# Mutating a minibinder against an archaeal Metanogen output domain-containing protein

The starting design is a helical minibinder of 66 residues with no well-defined position on its target, a Metanogen output domain-containing protein from Archaea. All structures and binding outcomes here are computed, and none comes from an experiment.

Target sequence: MTKRLEKWISCIIEGLDEHVDEETRREILERCGRQCQSQSFIKKAQSIYRKSKNVDEFLDEFKKVYRQLRREGDNVYIIYPKCYCSFVNKIPHEKLSATYCNCSRGWAKALFEGVLGKSVEVIMEKSIVNGDDECKFRLVL

Starting design: GLSLEEKLDLIYDELYDIVIALAPGLDSSFIFNQSFNDFYDAFEDPDGISYEAMIEFVDDVLEKLQ

A model of the two together, with the target as the first chain:
């Protein structure tokens, strides 16, 4: 069952790459990621934010429970050492395009926009699917 | 009492804190969220979730994090 779903997902992503422009592919997968985000996780983050004096204090407290969140100088990142999504984590990286990683962008956007109440940009800087050693997203707060 | 949503949020928060305390690794939030969605979908009512089911959930998540 899982292998059939993985092949089906790989097929859809390949079809998007072949037939749909990059901006539209990005928006489609971003929307999927927003749908995958947990309301309970957003509420947990909102609770931490309400106890925080400002965004910097929020980030420092939130990273204690969201350990992919890293601060490097003035920049804020989300760093994944491997692909964790059960839909695709068993697909060989050479058979899945980075188009799928826009789902992770959408997941992160839903989280931080839900906490901060404003638009948040999430920029993919590295992707394991593209051959990098990790997935790295930069948050523009 | 508590609404269905409020009961689920409390269960989520408690289980999340337990997993984070037991698994100091980098990846627990994403795996936890996917696992919790599956866990929740298996029940018709939060009041029907047993202590044993919660323990099994935590063990399952911790195994996936390794």

Each candidate mutates the reference, meaning the best design so far, and is compared with it. Mutated residues always belong to the binder.

## Glutamine in place of Asp9, alanine in place of Ile31

Asp9 lies in helix 1 and Ile31 in helix 2, neither with known partners. What is the expected affinity change?

A decrease. The candidate loses a negative charge and some hydrophobic bulk, but without a reliable pose neither loss can be blamed.

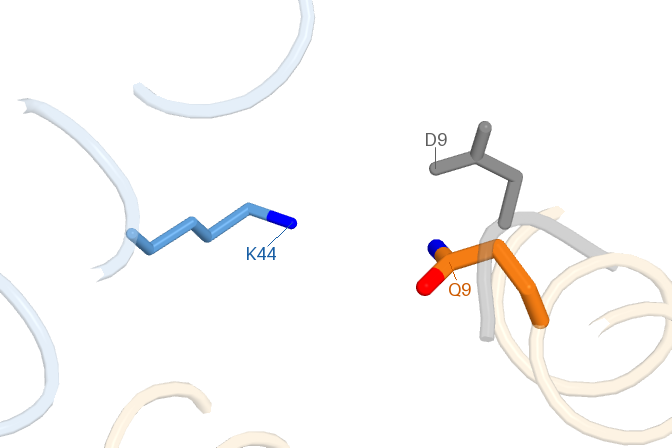
Glutamine in place of Asp9 near target Lys44, with the old binder laid onto the new pose (old side chain gray, new orange, target residues blue). Each close-up shows one of several predicted models, with close polar atoms joined by dashes; some don't hold up in repeat predictions, and the text doesn't count them.

## Tyrosine in place of Glu5, glutamate in place of Asp27

These mutations remove an acid from helix 1 and lengthen one in helix 2. What is their likely effect?

A predicted loss in binding. The binder still finds no settled position, so no contacts explain it.

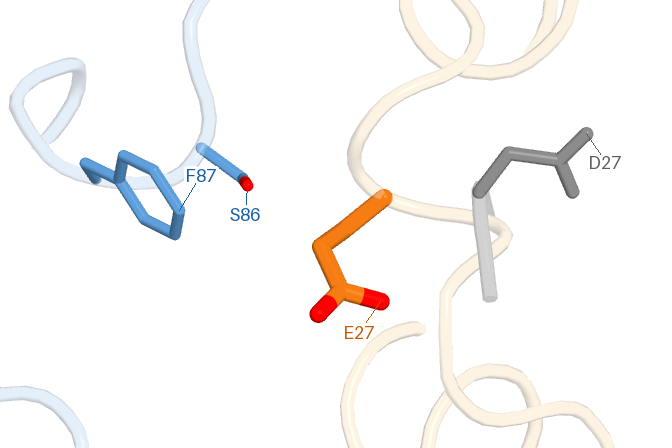
Glutamate in place of Asp27 near target Ser86 and Phe87, with the old binder laid onto the new pose.

## Glutamine in place of Tyr16, valine in place of Ile31

Helix 1 gives up a ring and helix 2 a methyl group. With only these differences, would predicted binding remain the same?

No, it would decrease. Less hydrophobic surface may matter, though the placement remains too uncertain to tell.

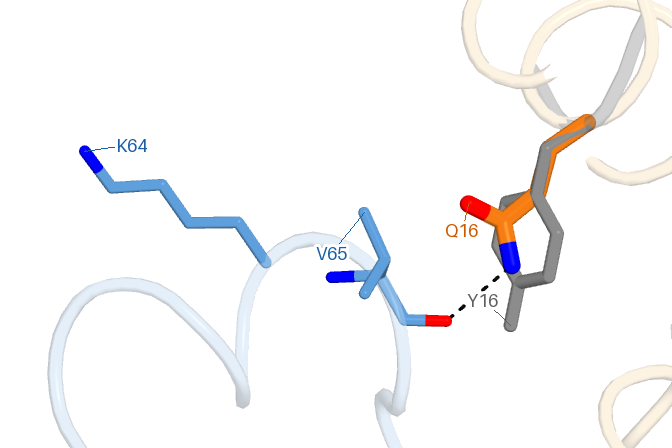
Glutamine in place of Tyr16 near target Lys64 and Val65, with the old binder laid onto the new pose.

## Serine in place of Tyr12, aspartate in place of Ala23

Tyr12 sits in helix 1 and Ala23 in the following loop. Is the modelled effect on affinity positive, negative or null?

Negative. Serine offers far less packing surface than tyrosine, but the added loop charge could equally be responsible.

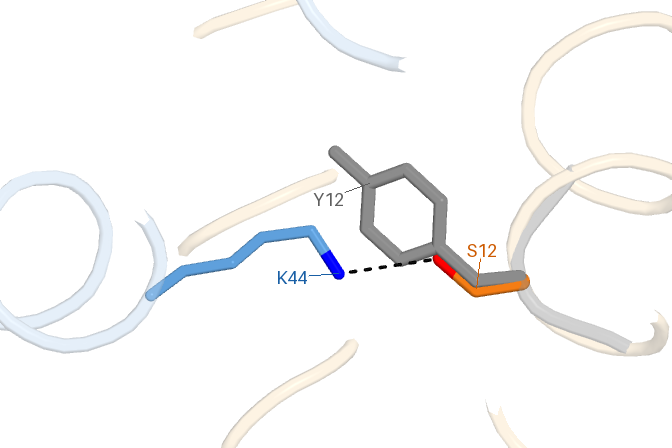
Serine in place of Tyr12 near target Lys44, with the old binder laid onto the new pose.

## Tyrosine in place of Glu5, phenylalanine in place of Ile31

Helices 1 and 2 each gain an aromatic ring. What does this do to predicted affinity?

It lowers it, and no clear pose emerges. So far Glu5 and Ile31 have each been replaced only alongside another mutation, so their separate roles stay unknown.

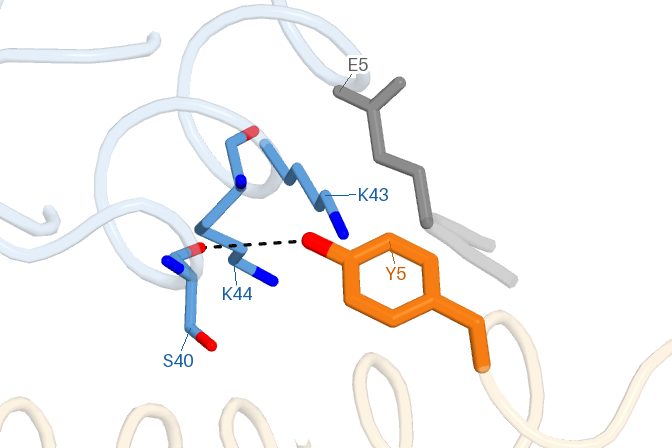
Tyrosine in place of Glu5 near target Ser40, Lys43 and Lys44, with the old binder laid onto the new pose.

## Tryptophan in place of Tyr12, serine in place of Asp13

Of these helix 1 neighbours, one grows and the other loses its charge. What affinity change is expected?

A decrease. The pose stays unresolved, leaving ring size and lost charge both possible causes.

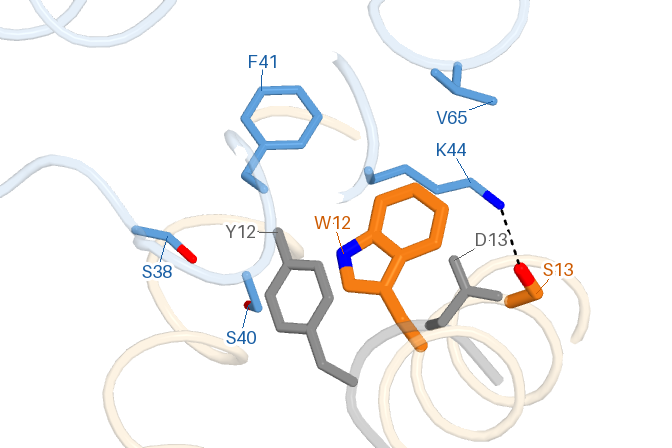
Tryptophan in place of Tyr12 and serine in place of Asp13, with target Phe41, Lys44 and Val65.

## Tyrosine in place of Asp17, glutamate in place of Ile20

Together these shift a negative charge about one turn along helix 1. What is the likely effect?

A predicted loss in binding, with no dependable contacts to show why.

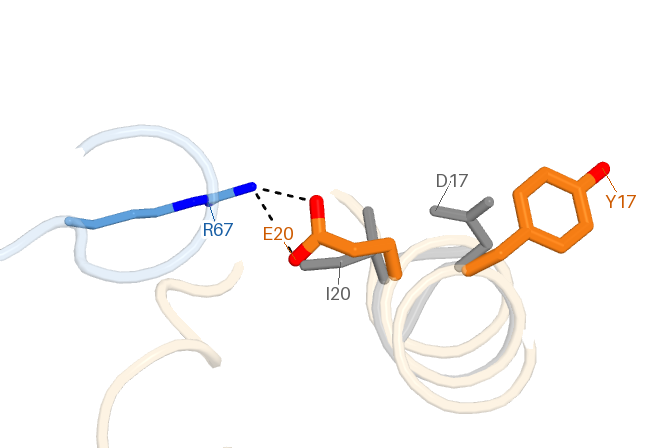
Tyrosine in place of Asp17 and glutamate in place of Ile20 near target Arg67, with the old binder laid onto the new pose.

## Tyrosine in place of Gly25, isoleucine in place of Gln34

Gly25 is in the loop before helix 2, and Gln34 is within that helix. Would computed binding remain the same?

No, it would fall. Losing glycine may strain the loop, but there is no trustworthy pose to check this against.

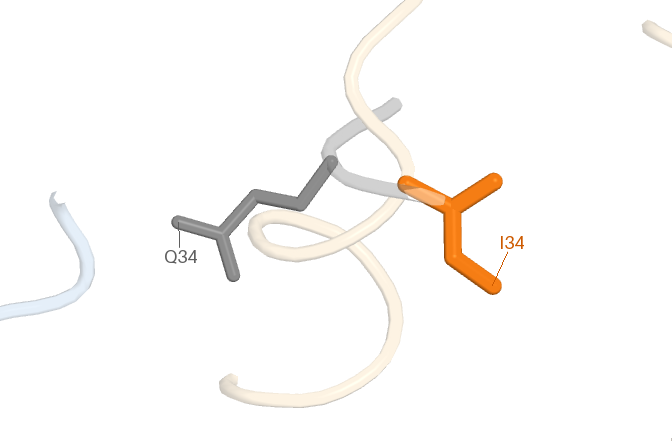
Isoleucine in place of Gln34, with the old binder laid onto the new pose and no target residue close enough to draw.

## Glutamate in place of Asp17, methionine in place of Asp27

Helix 1 keeps its charge, while helix 2 trades an acid for a nonpolar side chain. Is the predicted effect positive, negative or null?

Negative. Methionine is the larger chemical change, but the binder remains unplaced and the cause is open.

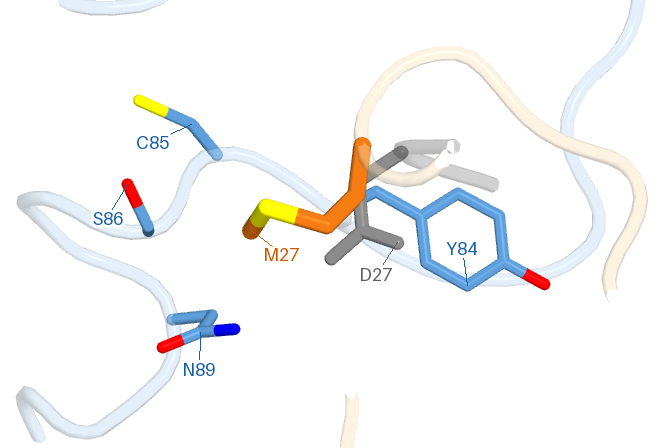
Methionine in place of Asp27 near target Tyr84, Cys85, Ser86 and Asn89, with the old binder laid onto the new pose.

## Glutamine in place of Glu5

This neutralizes an acid of no known partner early in helix 1. What does it do to modelled affinity?

Nothing meaningful. Gln5 only grazes target Gln39, Ser40 and Lys43, and the charge here seems to matter little in this background. The starting design remains the reference.

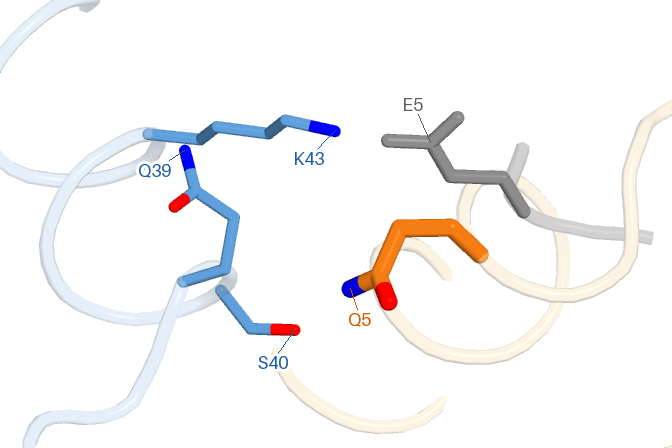
Glutamine in place of Glu5, with target Gln39, Ser40 and Lys43.

## Tyrosine in place of Phe30

Phe30, in helix 2, has no established contacts, and the mutation adds only a hydroxyl. What is the expected affinity change?

An increase. The binder now has a defined pose, with Tyr30 resting against target Tyr84. Tyrosine may suit a partly exposed site, keeping the ring for packing while its tip tolerates water. This candidate becomes the reference.

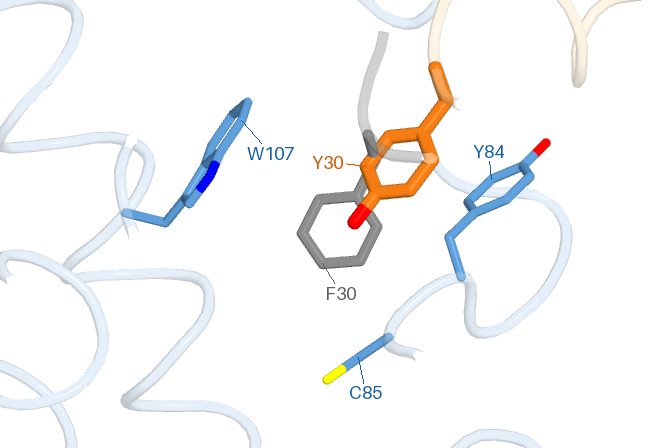
Tyrosine in place of Phe30, with target Tyr84, Cys85 and Trp107.

## Histidine in place of Tyr12, phenylalanine in place of Tyr16

In helix 1, Tyr12 lies against target Lys44 and Val65. Tyr16 also touches Val65 and hydrogen-bonds to the backbone of target Lys64. What is the likely effect?

A large predicted loss in binding, and the defined pose disappears. Histidine is smaller and more polar, and phenylalanine lacks the hydroxyl for that hydrogen bond. Either could loosen the helix.

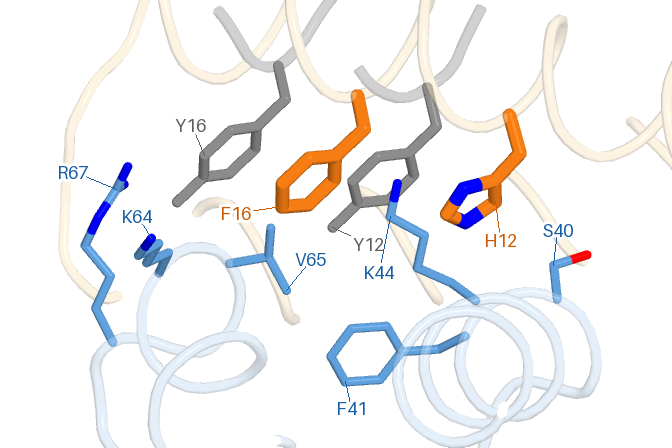
Histidine in place of Tyr12 and phenylalanine in place of Tyr16, with target Lys44, Lys64 and Val65.

## Methionine in place of Ile20, alanine in place of Asn37

Ile20, in helix 1, just brushes target Arg67. Asn37, in helix 2, packs against and hydrogen-bonds to target Ser38 and Ser40. Would predicted binding remain the same?

No, it would increase greatly, and both mutations enter the reference. Met20 still only brushes Arg67, and Ala37 hardly reaches the serines. Elsewhere, binder Glu5 gains a hydrogen bond to target Ser47, and binder Leu8 meets target Lys43. Hydrogen bonds from the binder's Pro24 backbone to target Arg67, and from its Tyr40 to target Lys43, are lost. A smaller residue 37 may let the binder settle better, though neither mutation is tested alone.

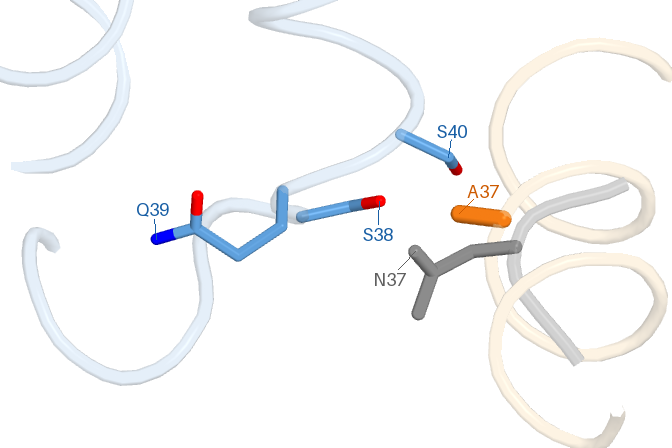
Alanine in place of Asn37, with target Ser38, Gln39 and Ser40.

## Glycine in place of Asp27, glutamine in place of Ser29

In helix 2, Asp27 forms a salt bridge with target Lys82 and hydrogen-bonds to target Tyr84. Ser29 hydrogen-bonds to the target backbone at Val65 and Arg67. Is the computed effect positive, negative or null?

Strongly negative, with no stable placement left. Glycine cannot make the aspartate's side-chain bonds, and glutamine may be too long for a spot so near the target backbone.

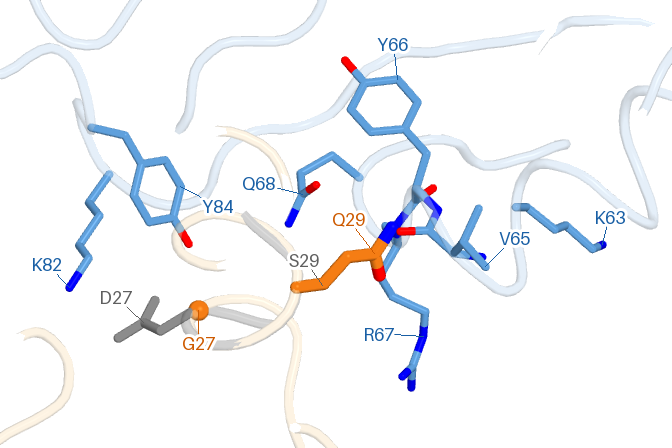
Glycine in place of Asp27 and glutamine in place of Ser29, laid onto the earlier pose near target Val65, Arg67, Lys82 and Tyr84.

## Tyrosine in place of Asp9

From helix 1, Asp9 forms salt bridges with target Lys44 and Lys51 and a hydrogen bond with target Ser47. What does the mutation do to predicted affinity?

It lowers it sharply, and the pose is lost. This single change suggests that the lysines need a compact, negatively charged partner. The earlier candidate with neutral glutamine here fits that reading.

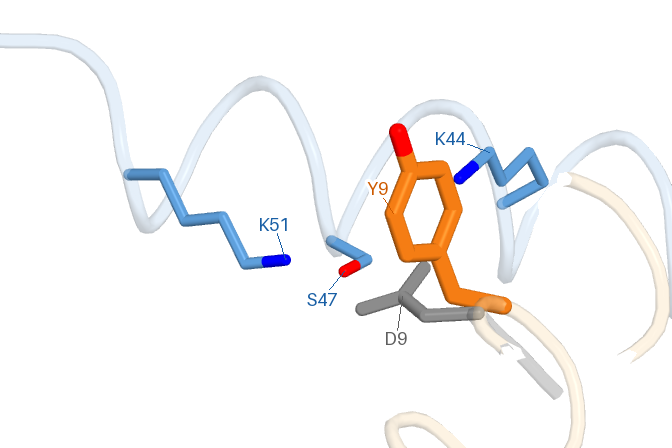
Tyrosine in place of Asp9, laid onto the earlier pose near target Lys44, Ser47 and Lys51.

## Serine in place of Leu8, arginine in place of Tyr16

In helix 1, Leu8 leans on target Lys43 and Lys44, while Tyr16 holds target Val65 and the Lys64 backbone. What affinity change is expected?

A large decrease, leaving no credible pose. Serine probably cannot cover the lysines' hydrocarbon stems, and arginine brings positive charge to an already basic surface. Their shares cannot be separated.

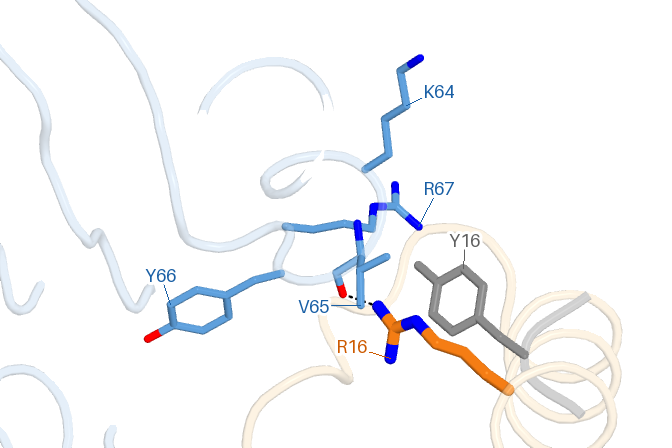
Arginine in place of Tyr16, with target Lys64, Val65, Tyr66 and Arg67.

## Glutamate in place of Leu26, glycine in place of Ala37

In helix 2, Leu26 packs against target Arg67, and its backbone hydrogen-bonds to target Gln68. Ala37 skims target Ser38 and Ser40. What is the likely effect?

A predicted gain in binding, and this becomes the reference. Glu26 keeps the backbone bond and adds a salt bridge to target Arg70, while Gly37 still only skims the serines. Binder Leu8 and Phe36 now pack against target Ser40. Binder Tyr16 shifts its hydrogen bond to the target's Val65 backbone, and binder Asp41 lets go of target Ser38. The new charge pair is a plausible cause, but glycine may contribute.

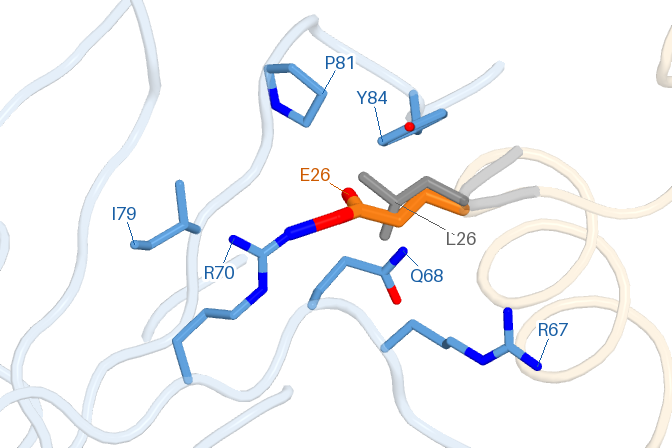
Glutamate in place of Leu26, with target Arg67, Gln68 and Arg70.

## Leucine in place of Asp13, phenylalanine in place of Glu26

Asp13, in helix 1, forms a salt bridge with target Lys44, as Glu26 in helix 2 does with target Arg70. Would modelled binding remain the same?

No, it would drop steeply. Leu13 makes no lasting contact. Phe26 keeps the backbone bond and packs against target Arg67, Gln68 and Pro81. Binder Asp41 gains hydrogen bonds to the target backbone at Gln39 and Ser40, while binder Leu8 and Phe36 leave Ser40. The new contacts apparently cannot repay the lost charge pairing.

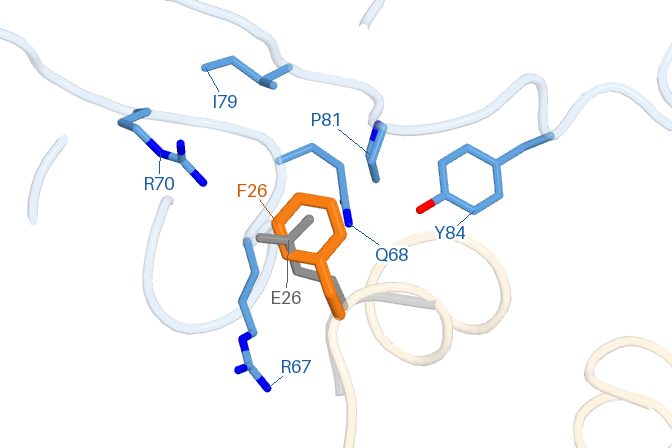
Phenylalanine in place of Glu26, with target Arg67, Gln68, Arg70 and Pro81.

## What this target wants from a binder

The best design carries methionine in place of Ile20, glutamate in place of Leu26, tyrosine in place of Phe30 and glycine in place of Asn37. It has a confidently modelled interface and is predicted to bind far better than the start.

Final design: GLSLEEKLDLIYDELYDIVMALAPGEDSSYIFNQSFGDFYDAFEDPDGISYEAMIEFVDDVLEKLQ

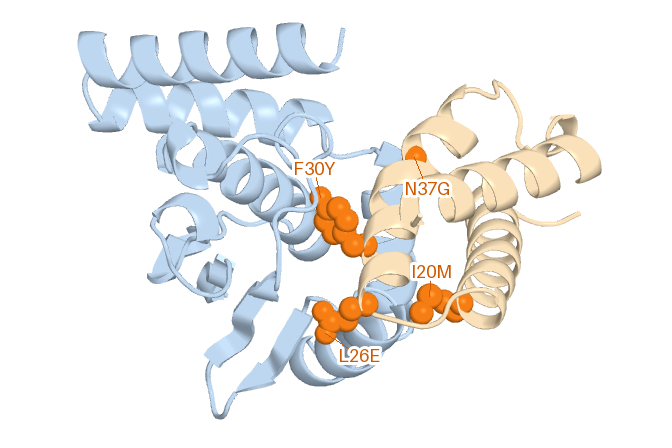
The final complex, with the target pale blue, the binder pale orange and side chains that differ from the start as orange spheres.

The predictions favor acids facing the target's basic residues. Binder Asp9 pairs with Lys44 and Lys51, Asp13 with Lys44, Glu26 with Arg70, and Asp27 with Lys82. Binder Glu5 reaches target Arg50, although its charge mattered little in the starting design.

They also favor tyrosines for packing. Binder Tyr12 covers target Phe41, Lys44 and Val65, Tyr16 holds Val65, and Tyr30 meets Gln68, Tyr80 and Tyr84. Binder Leu8 adds nonpolar contact with target Ser40 and Lys44. Small residues appear to suit binder positions 29, where serine bonds to the target backbone, and 37, beside the target's serines.

The evidence is firmest for Asp9 and Tyr30, each tested by a single mutation, while most other preferences rest on paired changes. The predictions argue against trading the paired acids for hydrophobic residues, replacing Tyr12 or Tyr16, and adding positive charge opposite this basic surface.